Engineer: The chemical problem here is a greasy surface with a charged edge. Helices of AcrR, a DNA-binding transcriptional repressor from Dorea, present F20, L21, F55, L58, V59, L66, L67 and W70, while K17, K60, E65, R71 and R76 sit among or beside them. A binder has to cover the nonpolar part without stranding charge. The sequence may be just one domain of the protein.
Target: MKTKNEKLRIALLNAGKNEFLAHGYRAVSIRNIATKAGATTGAIYVYFENKEGLFHALVKDTAQELLAFWRQMAARSTRIVRNGCGYVL
Starting binder, a 90-residue minibinder: PKSFKKIIPLLIKLSILIEKAKKDPESVKKEIEEVLKELFPGESEEEIKALVEKIIEMVSNPDGGDKLQRHNQLLLVAVENHPGFYKEFQ

Predicted starting complex, target first:
């Protein structure tokens, strides 16, 4: 199960993802990410060191999800996960 | 585990090609196939080609596949704002 610190780390990642997608990299502020995650900017520095470190963690998480998605499709899985629904390819 | 450094640049390249495929799918099919062969070297050529056609179908679908698109867009943010970003994973 996730610890309280891990839950906060995930909240920062999710808020950061939404901000980067909405505004691009340069326009995103650490303060806005922290506010939307219900955290302080200090928490971002503790977990990620800086804005670039947060973004690198997001890219890594996203790449893992994409790799899993494409691997499932390459294995000829008849299931595509979308909104929690399953269906045949 | 260290394969992740090789995989991220390939996924970024795939995301770029998927965006290009929205406008001109035939121009990028071979490039997508080549990237998929590197991502999944144990899959047969027929399975890779089937995956290429599936990607083209998903890209052309007007309902969008929102989760896939959001993941691809995040990788494109990395490229647009850090042109050498994927080199950090080599």
């Amino acid at each position: 199960m996730k610890t309280k610190n891990e839950k906060l780390r995930i909240a920062l990642l999710n808020a950061g993802k939404n901000e980067f997608l909405a505004h691009g990299y340069r326009a995103v502020s650490i303060r806005n990410i922290a506010t939307k995650a219900g955290a302080t900017t200090g928490a971002i520095y503790v977990y990620f060191e800086n804005k670039e470190g947060l973004f690198h963690a997001l890219v890594k998480d996203t790449a893992q999800e994409l790799l899993a998605f494409w691997r499932q499709m390459a294995a000829r899985s008849t299931r595509i996960v979308r909104n929690g629904c399953g269906y045949v390819l | 585990p260290k394969s992740f450094k090789k995989i991220i640049p390939l996924l970024i390249k795939l995301s770029i090609l998927i965006e290009k495929a929205k406008k001109d799918p035939e121009s990028v099919k071979k490039e997508i196939e080549e990237v998929l062969k590197e991502l999944f070297p144990g899959e047969s050529e027929e399975e890779i080609k089937a995956l290429v056609e599936k990607i083209i179908e998903m890209v052309s679908n007007p309902d969008g596949g929102d989760k896939l698109q959001r993941h691809n867009q995040l990788l494109l943010v990395a490229v647009e704002n850090h042109p050498g970003f994927y080199k950090e994973f080599q």

Analyst: One caution covers everything that follows: the structures and the shifts in binding are both a computer model's predictions, and nobody has observed them at the bench.

Engineer: The first variant has three swaps: K54L, L74F and F85I. In the starting binder, K54 touches the target's M73, L74 reaches L21, L58 and T62, and F85 covers H56 and V59. True or false: together they make the binder a weaker one, as predicted?

Analyst: False; it is predicted to become a stronger binder, and it becomes the reference. F74 now meets K17, F20, L21, F55, L58, V59 and T62. L54 keeps M73 and adds R76, S77 and I80, while I85 keeps only V59. The larger aromatic ring at 74 probably helps by covering more nonpolar surface, but the three swaps aren't separated.

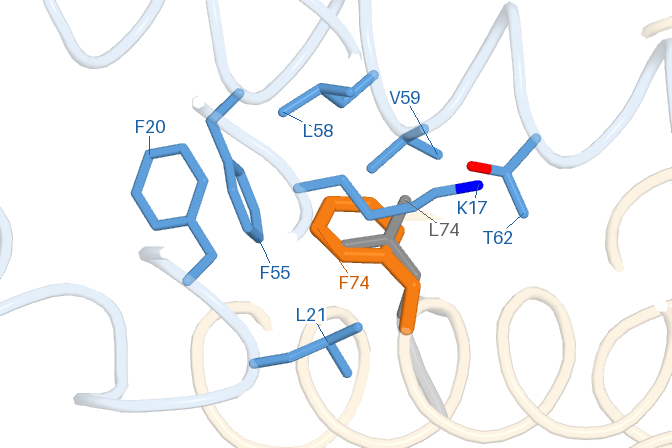
Binder swap L74F, with the old side chain in gray, the new one in orange, and target residues including F20, L21, F55 and L58 in blue. Dashes in these pictures mark polar contacts in a single prediction; a bond that most other predictions lack is treated as absent in the text.

Engineer: Next, F4M, R70K and F74L together. F4 lies against the target's A63 and Q64, R70 hydrogen-bonds to N18, and F74 has the broad contacts you just listed. Does predicted binding survive intact?

Analyst: Yes, intact, so the reference stays. M4 keeps both of its neighbors, K70 loses the N18 bond, and L74 shrinks back to L21, L58 and T62. The contacts don't explain why those losses cost nothing in the model; with three swaps, opposing effects could be hidden.

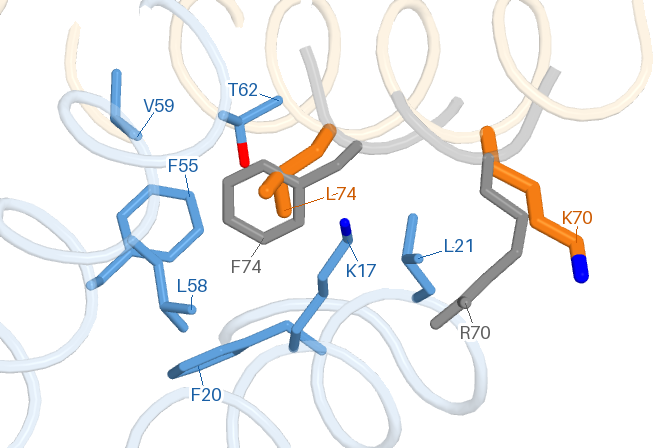
Binder swaps F74L and R70K, near target residues K17, F20, L21, F55, L58, V59 and T62.

Engineer: Now E43K alone. E43 is in a loop and hydrogen-bonds to the target's T78. Is predicted binding impaired by reversing that charge?

Analyst: No, it's preserved, with no gain to justify a new reference. K43 also hydrogen-bonds to T78 and rests against A74. Either charged side chain can bond to a neutral, polar threonine, which may be why the sign matters little.

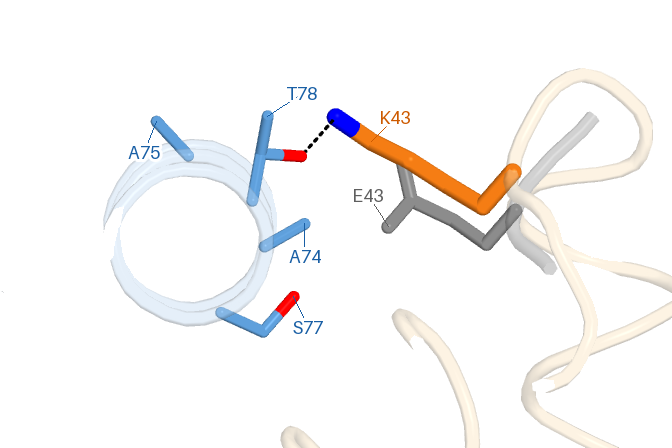
Binder swap E43K, near target residues A74, A75, S77 and T78.

Engineer: Then Q69D, on helix 4, where Q69 has no steady contact with the target. Up, down, or flat: predicted binding after the swap?

Analyst: Flat, and the reference is unchanged. D69 has no steady target contact either, so there is little for the new charge to alter directly. Elsewhere, L54 loses its contact with M73.

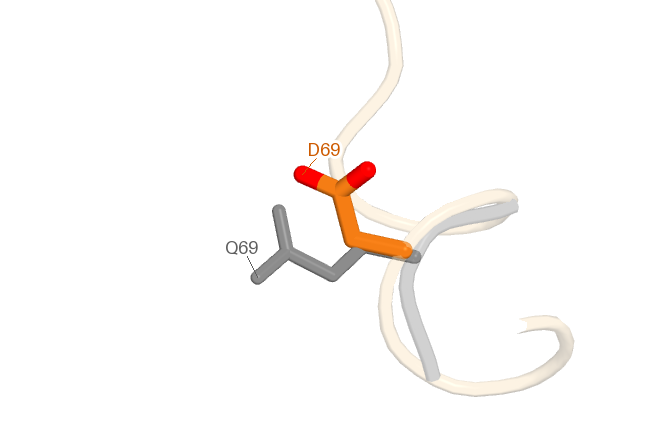
Binder swap Q69D, with no target residue close enough to be drawn.

Engineer: Three helix 4 swaps now: H71Q, N72A and N81Q. H71 hydrogen-bonds to the target's K17 and E65 and lies against T62, E65 and L66. N72 only grazes L66, and N81 touches Y25. True or false: this variant is a weaker binder by prediction?

Analyst: False; the model makes it stronger, and it's the new reference. Q71 keeps both hydrogen bonds and its contacts with T62 and L66. A72 still only grazes L66, and Q81 shifts from Y25 to F20. Glutamine evidently can replace histidine's polar role at 71, but nothing here shows which swap brings the gain.

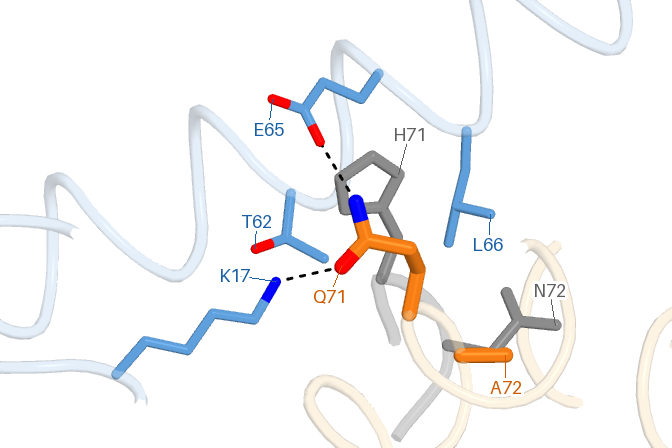
Binder swaps H71Q and N72A, near target residues K17, T62, E65 and L66.

Engineer: Next, H82V. H82 sits in the loop after helix 4, against the target's Y25 and F55. Does predicted binding survive the swap intact?

Analyst: Yes, and it improves, so V82 joins the reference. Valine touches the same two aromatics. Beside it, P83 gains contact with Y25 and a hydrogen bond from its backbone to H56. A nonpolar side chain probably suits Y25 and F55 better than a polar histidine.

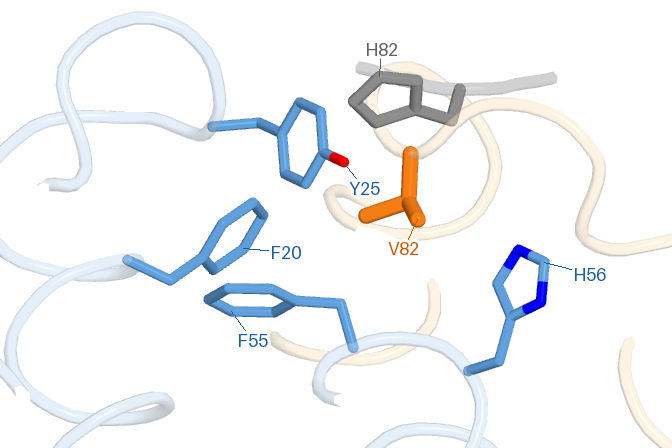
Binder swap H82V, near target residues F20, Y25, F55 and H56.

Engineer: V77M, also on helix 4. V77 touches only F20 on the target. Is predicted binding impaired by the longer side chain?

Analyst: Not at all; it's enhanced, and M77 enters the reference. It reaches both F20 and F55, and F74 regains contact with F55. Methionine's extra length, still nonpolar, likely lets it cover more of this aromatic patch.

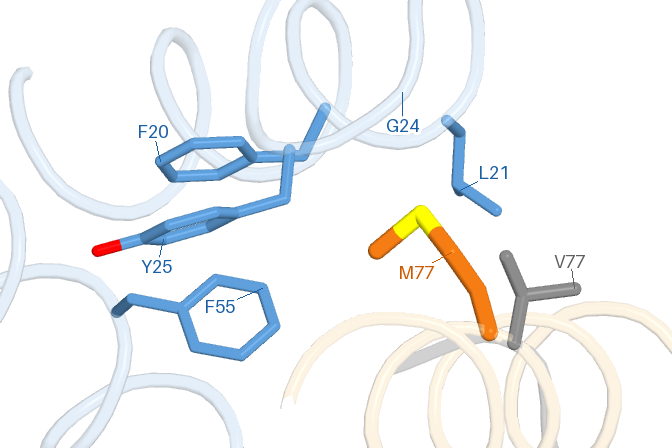
Binder swap V77M, near target residues F20, L21, G24, Y25 and F55.

Engineer: Now L11F, L51V and F89N together. L11 contacts the target's A63 and L66, L51 contacts M73 and A74, and F89 contacts H56, V59 and K60. Up, down, or flat: predicted binding?

Analyst: Down, by a large margin, and the reference stays. The model can't settle on a trustworthy bound arrangement, so there are no new contacts to read. One suspect is F89N, which puts a polar side chain where an aromatic one met nonpolar surface, but this variant can't single it out.

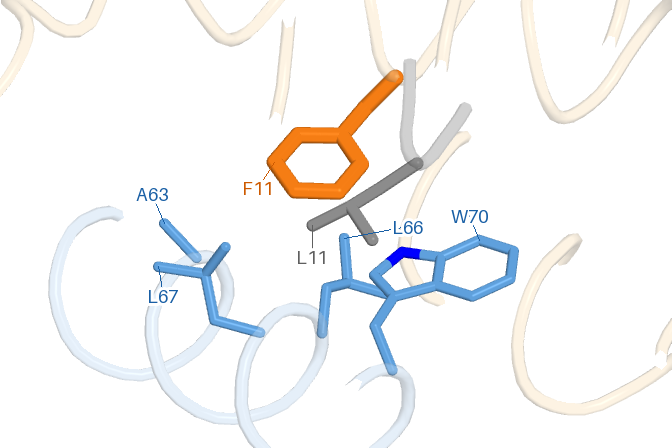
Binder swap L11F, near target residues A63, L66, L67 and W70.

Engineer: A smaller change: I55V on helix 3. I55 rests against the target's W70. True or false: trimming it makes a weaker binder, as predicted?

Analyst: False; predicted binding barely shifts, and the reference holds. V55 still meets W70. Both side chains are nonpolar and differ by one carbon, so a small effect is unsurprising.

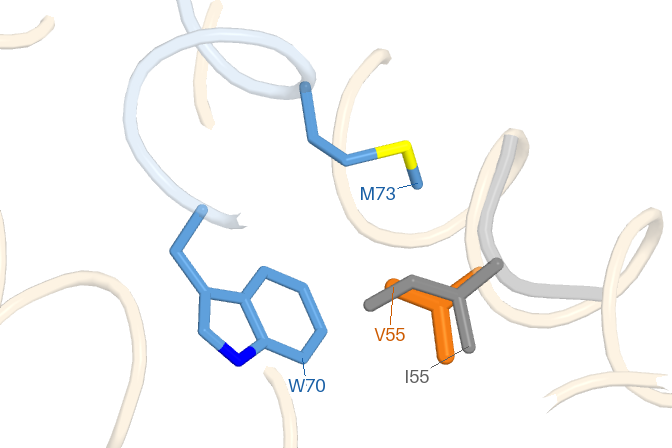
Binder swap I55V, near target residues W70 and M73.

Engineer: Next, K2L, E43K and L51I. K2 has no steady target contact, E43 now hydrogen-bonds to the target's S77, and L51 lies against M73 and A74. Does predicted binding survive intact?

Analyst: Yes, intact, with no change of reference. L2 still finds no steady partner. K43 bonds to T78 and touches A74, while I51 keeps M73 and A74 and adds S77. Isoleucine is as nonpolar and as large as leucine, which may be why position 51 tolerates it.

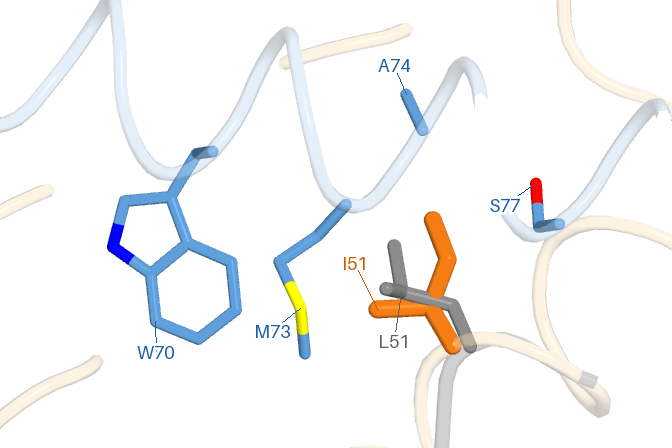
Binder swap L51I, near target residues W70, M73, A74 and S77.

Engineer: F40K, alone. F40 is a loop residue that covers the target's W70, R71 and A74. Is predicted binding impaired?

Analyst: Yes, impaired, so F40 remains. K40 keeps only A74. Losing the aromatic ring's contact with W70 is the likely cost.

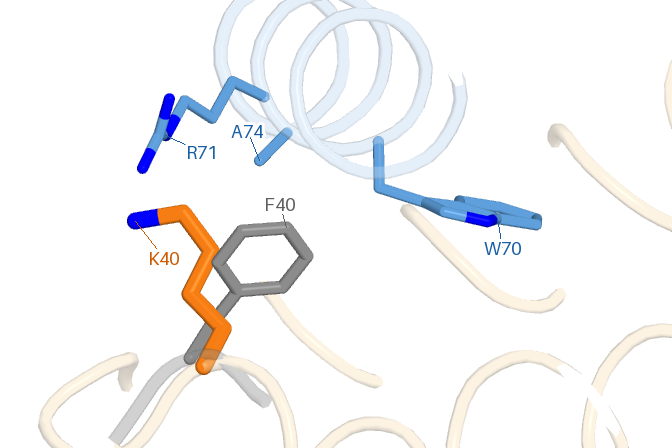
Binder swap F40K, near target residues W70, R71 and A74.

Engineer: The same position again, in company: F40M, M77R and I85T. F40 has the contacts just described, M77 touches F20 and F55, and I85 touches F55, H56 and V59. Up, down, or flat: predicted binding?

Analyst: Down, and the reference stands. M40 keeps all three of F40's contacts. R77's side chain hydrogen-bonds to the backbone of F20 but loses F55, and T85 only grazes H56. The contacts point toward lost nonpolar cover at 77 and 85, though the swaps aren't tested apart.

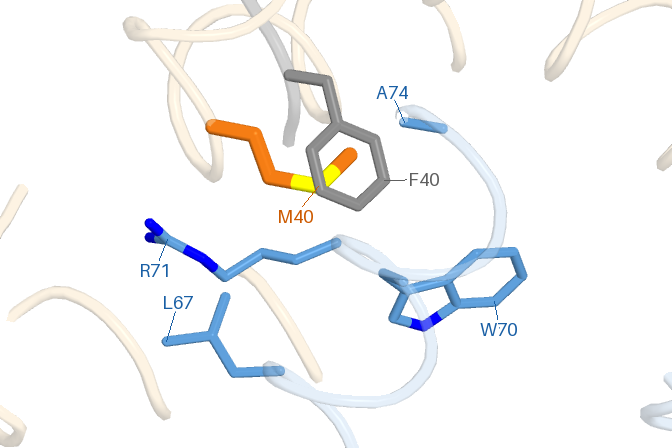
Binder swap F40M, near target residues L67, W70, R71 and A74.

Engineer: Q71E now. Q71 hydrogen-bonds to the target's K17 and E65 and touches T62 and L66. True or false: adding a negative charge makes a weaker binder in the model?

Analyst: False; its predicted binding barely shifts, and Q71 stays in the reference. E71 forms a salt bridge with K17 but sits close to E65, which is also negative. The attraction and the repulsion may roughly cancel.

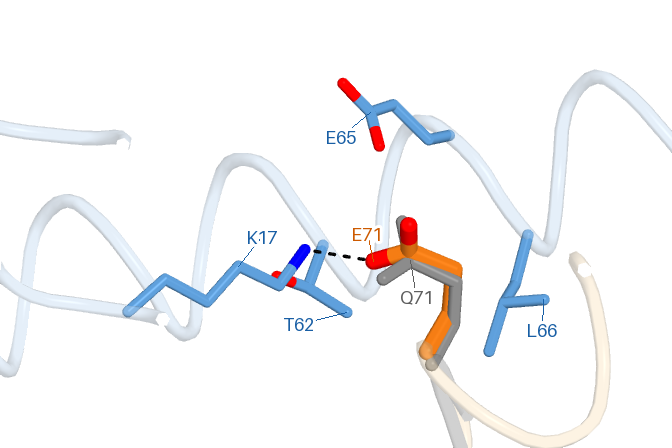
Binder swap Q71E, near target residues K17, T62, E65 and L66.

Engineer: E43K by itself again, this time in the current reference, where E43 hydrogen-bonds to S77. Does predicted binding survive intact?

Analyst: Yes, intact, and again the reference doesn't move. K43 bonds to T78 and touches A74, while F89 loses contact with H56. As before, either charge seems able to find a polar partner here.

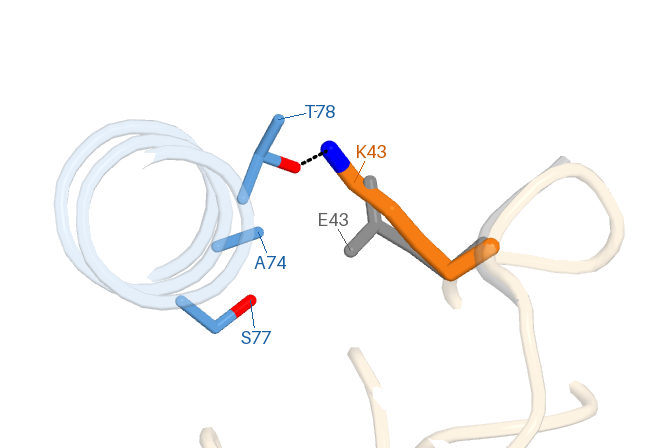
Binder swap E43K, near target residues A74, S77 and T78.

Engineer: Then I8F, V35T and E88L. I8 touches the target's A63, V35 has no steady contact, and E88 lies against H56 with its negative charge close to E52. Is predicted binding impaired?

Analyst: Not at all; it's enhanced, and all three swaps enter the reference. F8 touches V59 as well as A63, T35 still contacts nothing steadily, and L88 covers H56, V59 and K60. Removing a negative charge from beside E52 probably helps, but the gain can't be divided among the swaps.

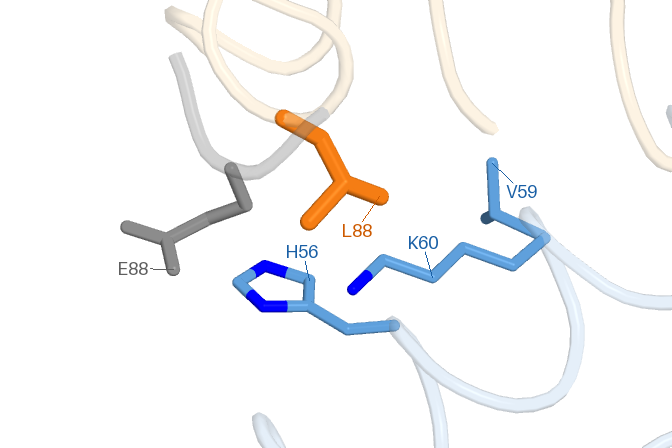
Binder swap E88L, near target residues H56, V59 and K60.

Engineer: F89K. F89, near the end of the chain, now covers the target's V59, K60 and A63. Up, down, or flat: predicted binding?

Analyst: Down, so F89 stays. K89 has no steady target contact, and F4 loses Q64 and L67. The likely reason is that a charged side chain can't replace an aromatic one against V59 and A63.

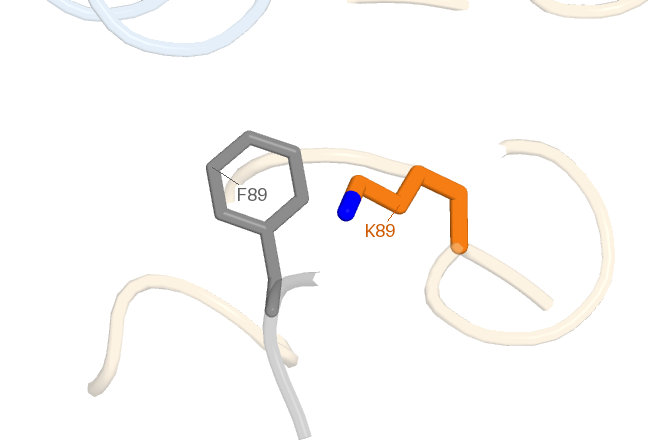
Binder swap F89K, with the old binder laid onto the new pose and no target residue close enough to be drawn.

Engineer: So which sequence comes out best overall?

Analyst: The one carrying I8F, V35T and E88L on top of the earlier accepted swaps. Its predicted binding is far better than the starting binder's, and the model is confident of its interface.
Best design: PKSFKKIFPLLIKLSILIEKAKKDPESVKKEIEETLKELFPGESEEEIKALVELIIEMVSNPDGGDKLQRQAQFLLMAVEQVPGIYKLFQ

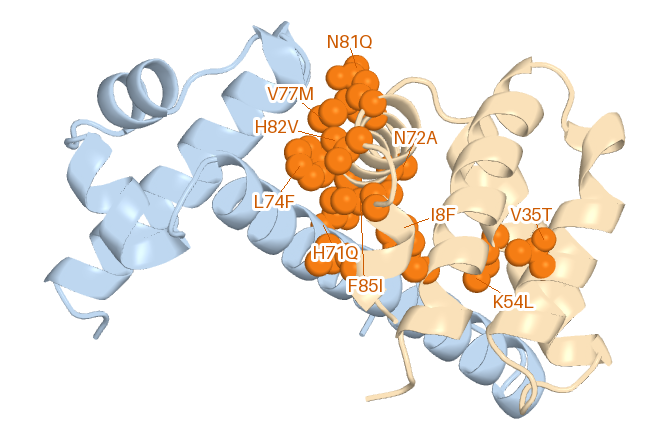
The whole complex, with the target in pale blue, the binder in pale orange, and the side chains that differ from the start as orange spheres.

Engineer: What does this target want from a binder?

Analyst: Mostly nonpolar side chains of the right size. Around F20, Y25 and F55, the predictions favor methionine at 77 and valine at 82, each supported by a swap made alone. Phenylalanine at 74 makes the broadest contact, but it arrives in a group, and a later group that returns it to leucine comes out level, so its value is less certain.

Engineer: And the rest of the surface?

Analyst: Keep an aromatic at 40 for W70 and at 89 for V59 and A63; lysine alone is predicted to hurt at either place. Positions 51 and 55 need nonpolar cover for M73, A74 and W70, and isoleucine at 51 or valine at 55 looks acceptable. Phenylalanine at 8 and leucine at 88 are favored only as part of a group.

Engineer: Where is polarity welcome?

Analyst: At the edge. Position 71 suits a side chain that can bond to K17, and glutamine and glutamate come out level there. Position 43 takes either charge, near S77 and T78. What the predictions advise against is charge in place of an aromatic that covers nonpolar surface. They also give reason to be wary of a negative side chain near E52, or a polar one at 77 or 85, though those hints come from grouped swaps.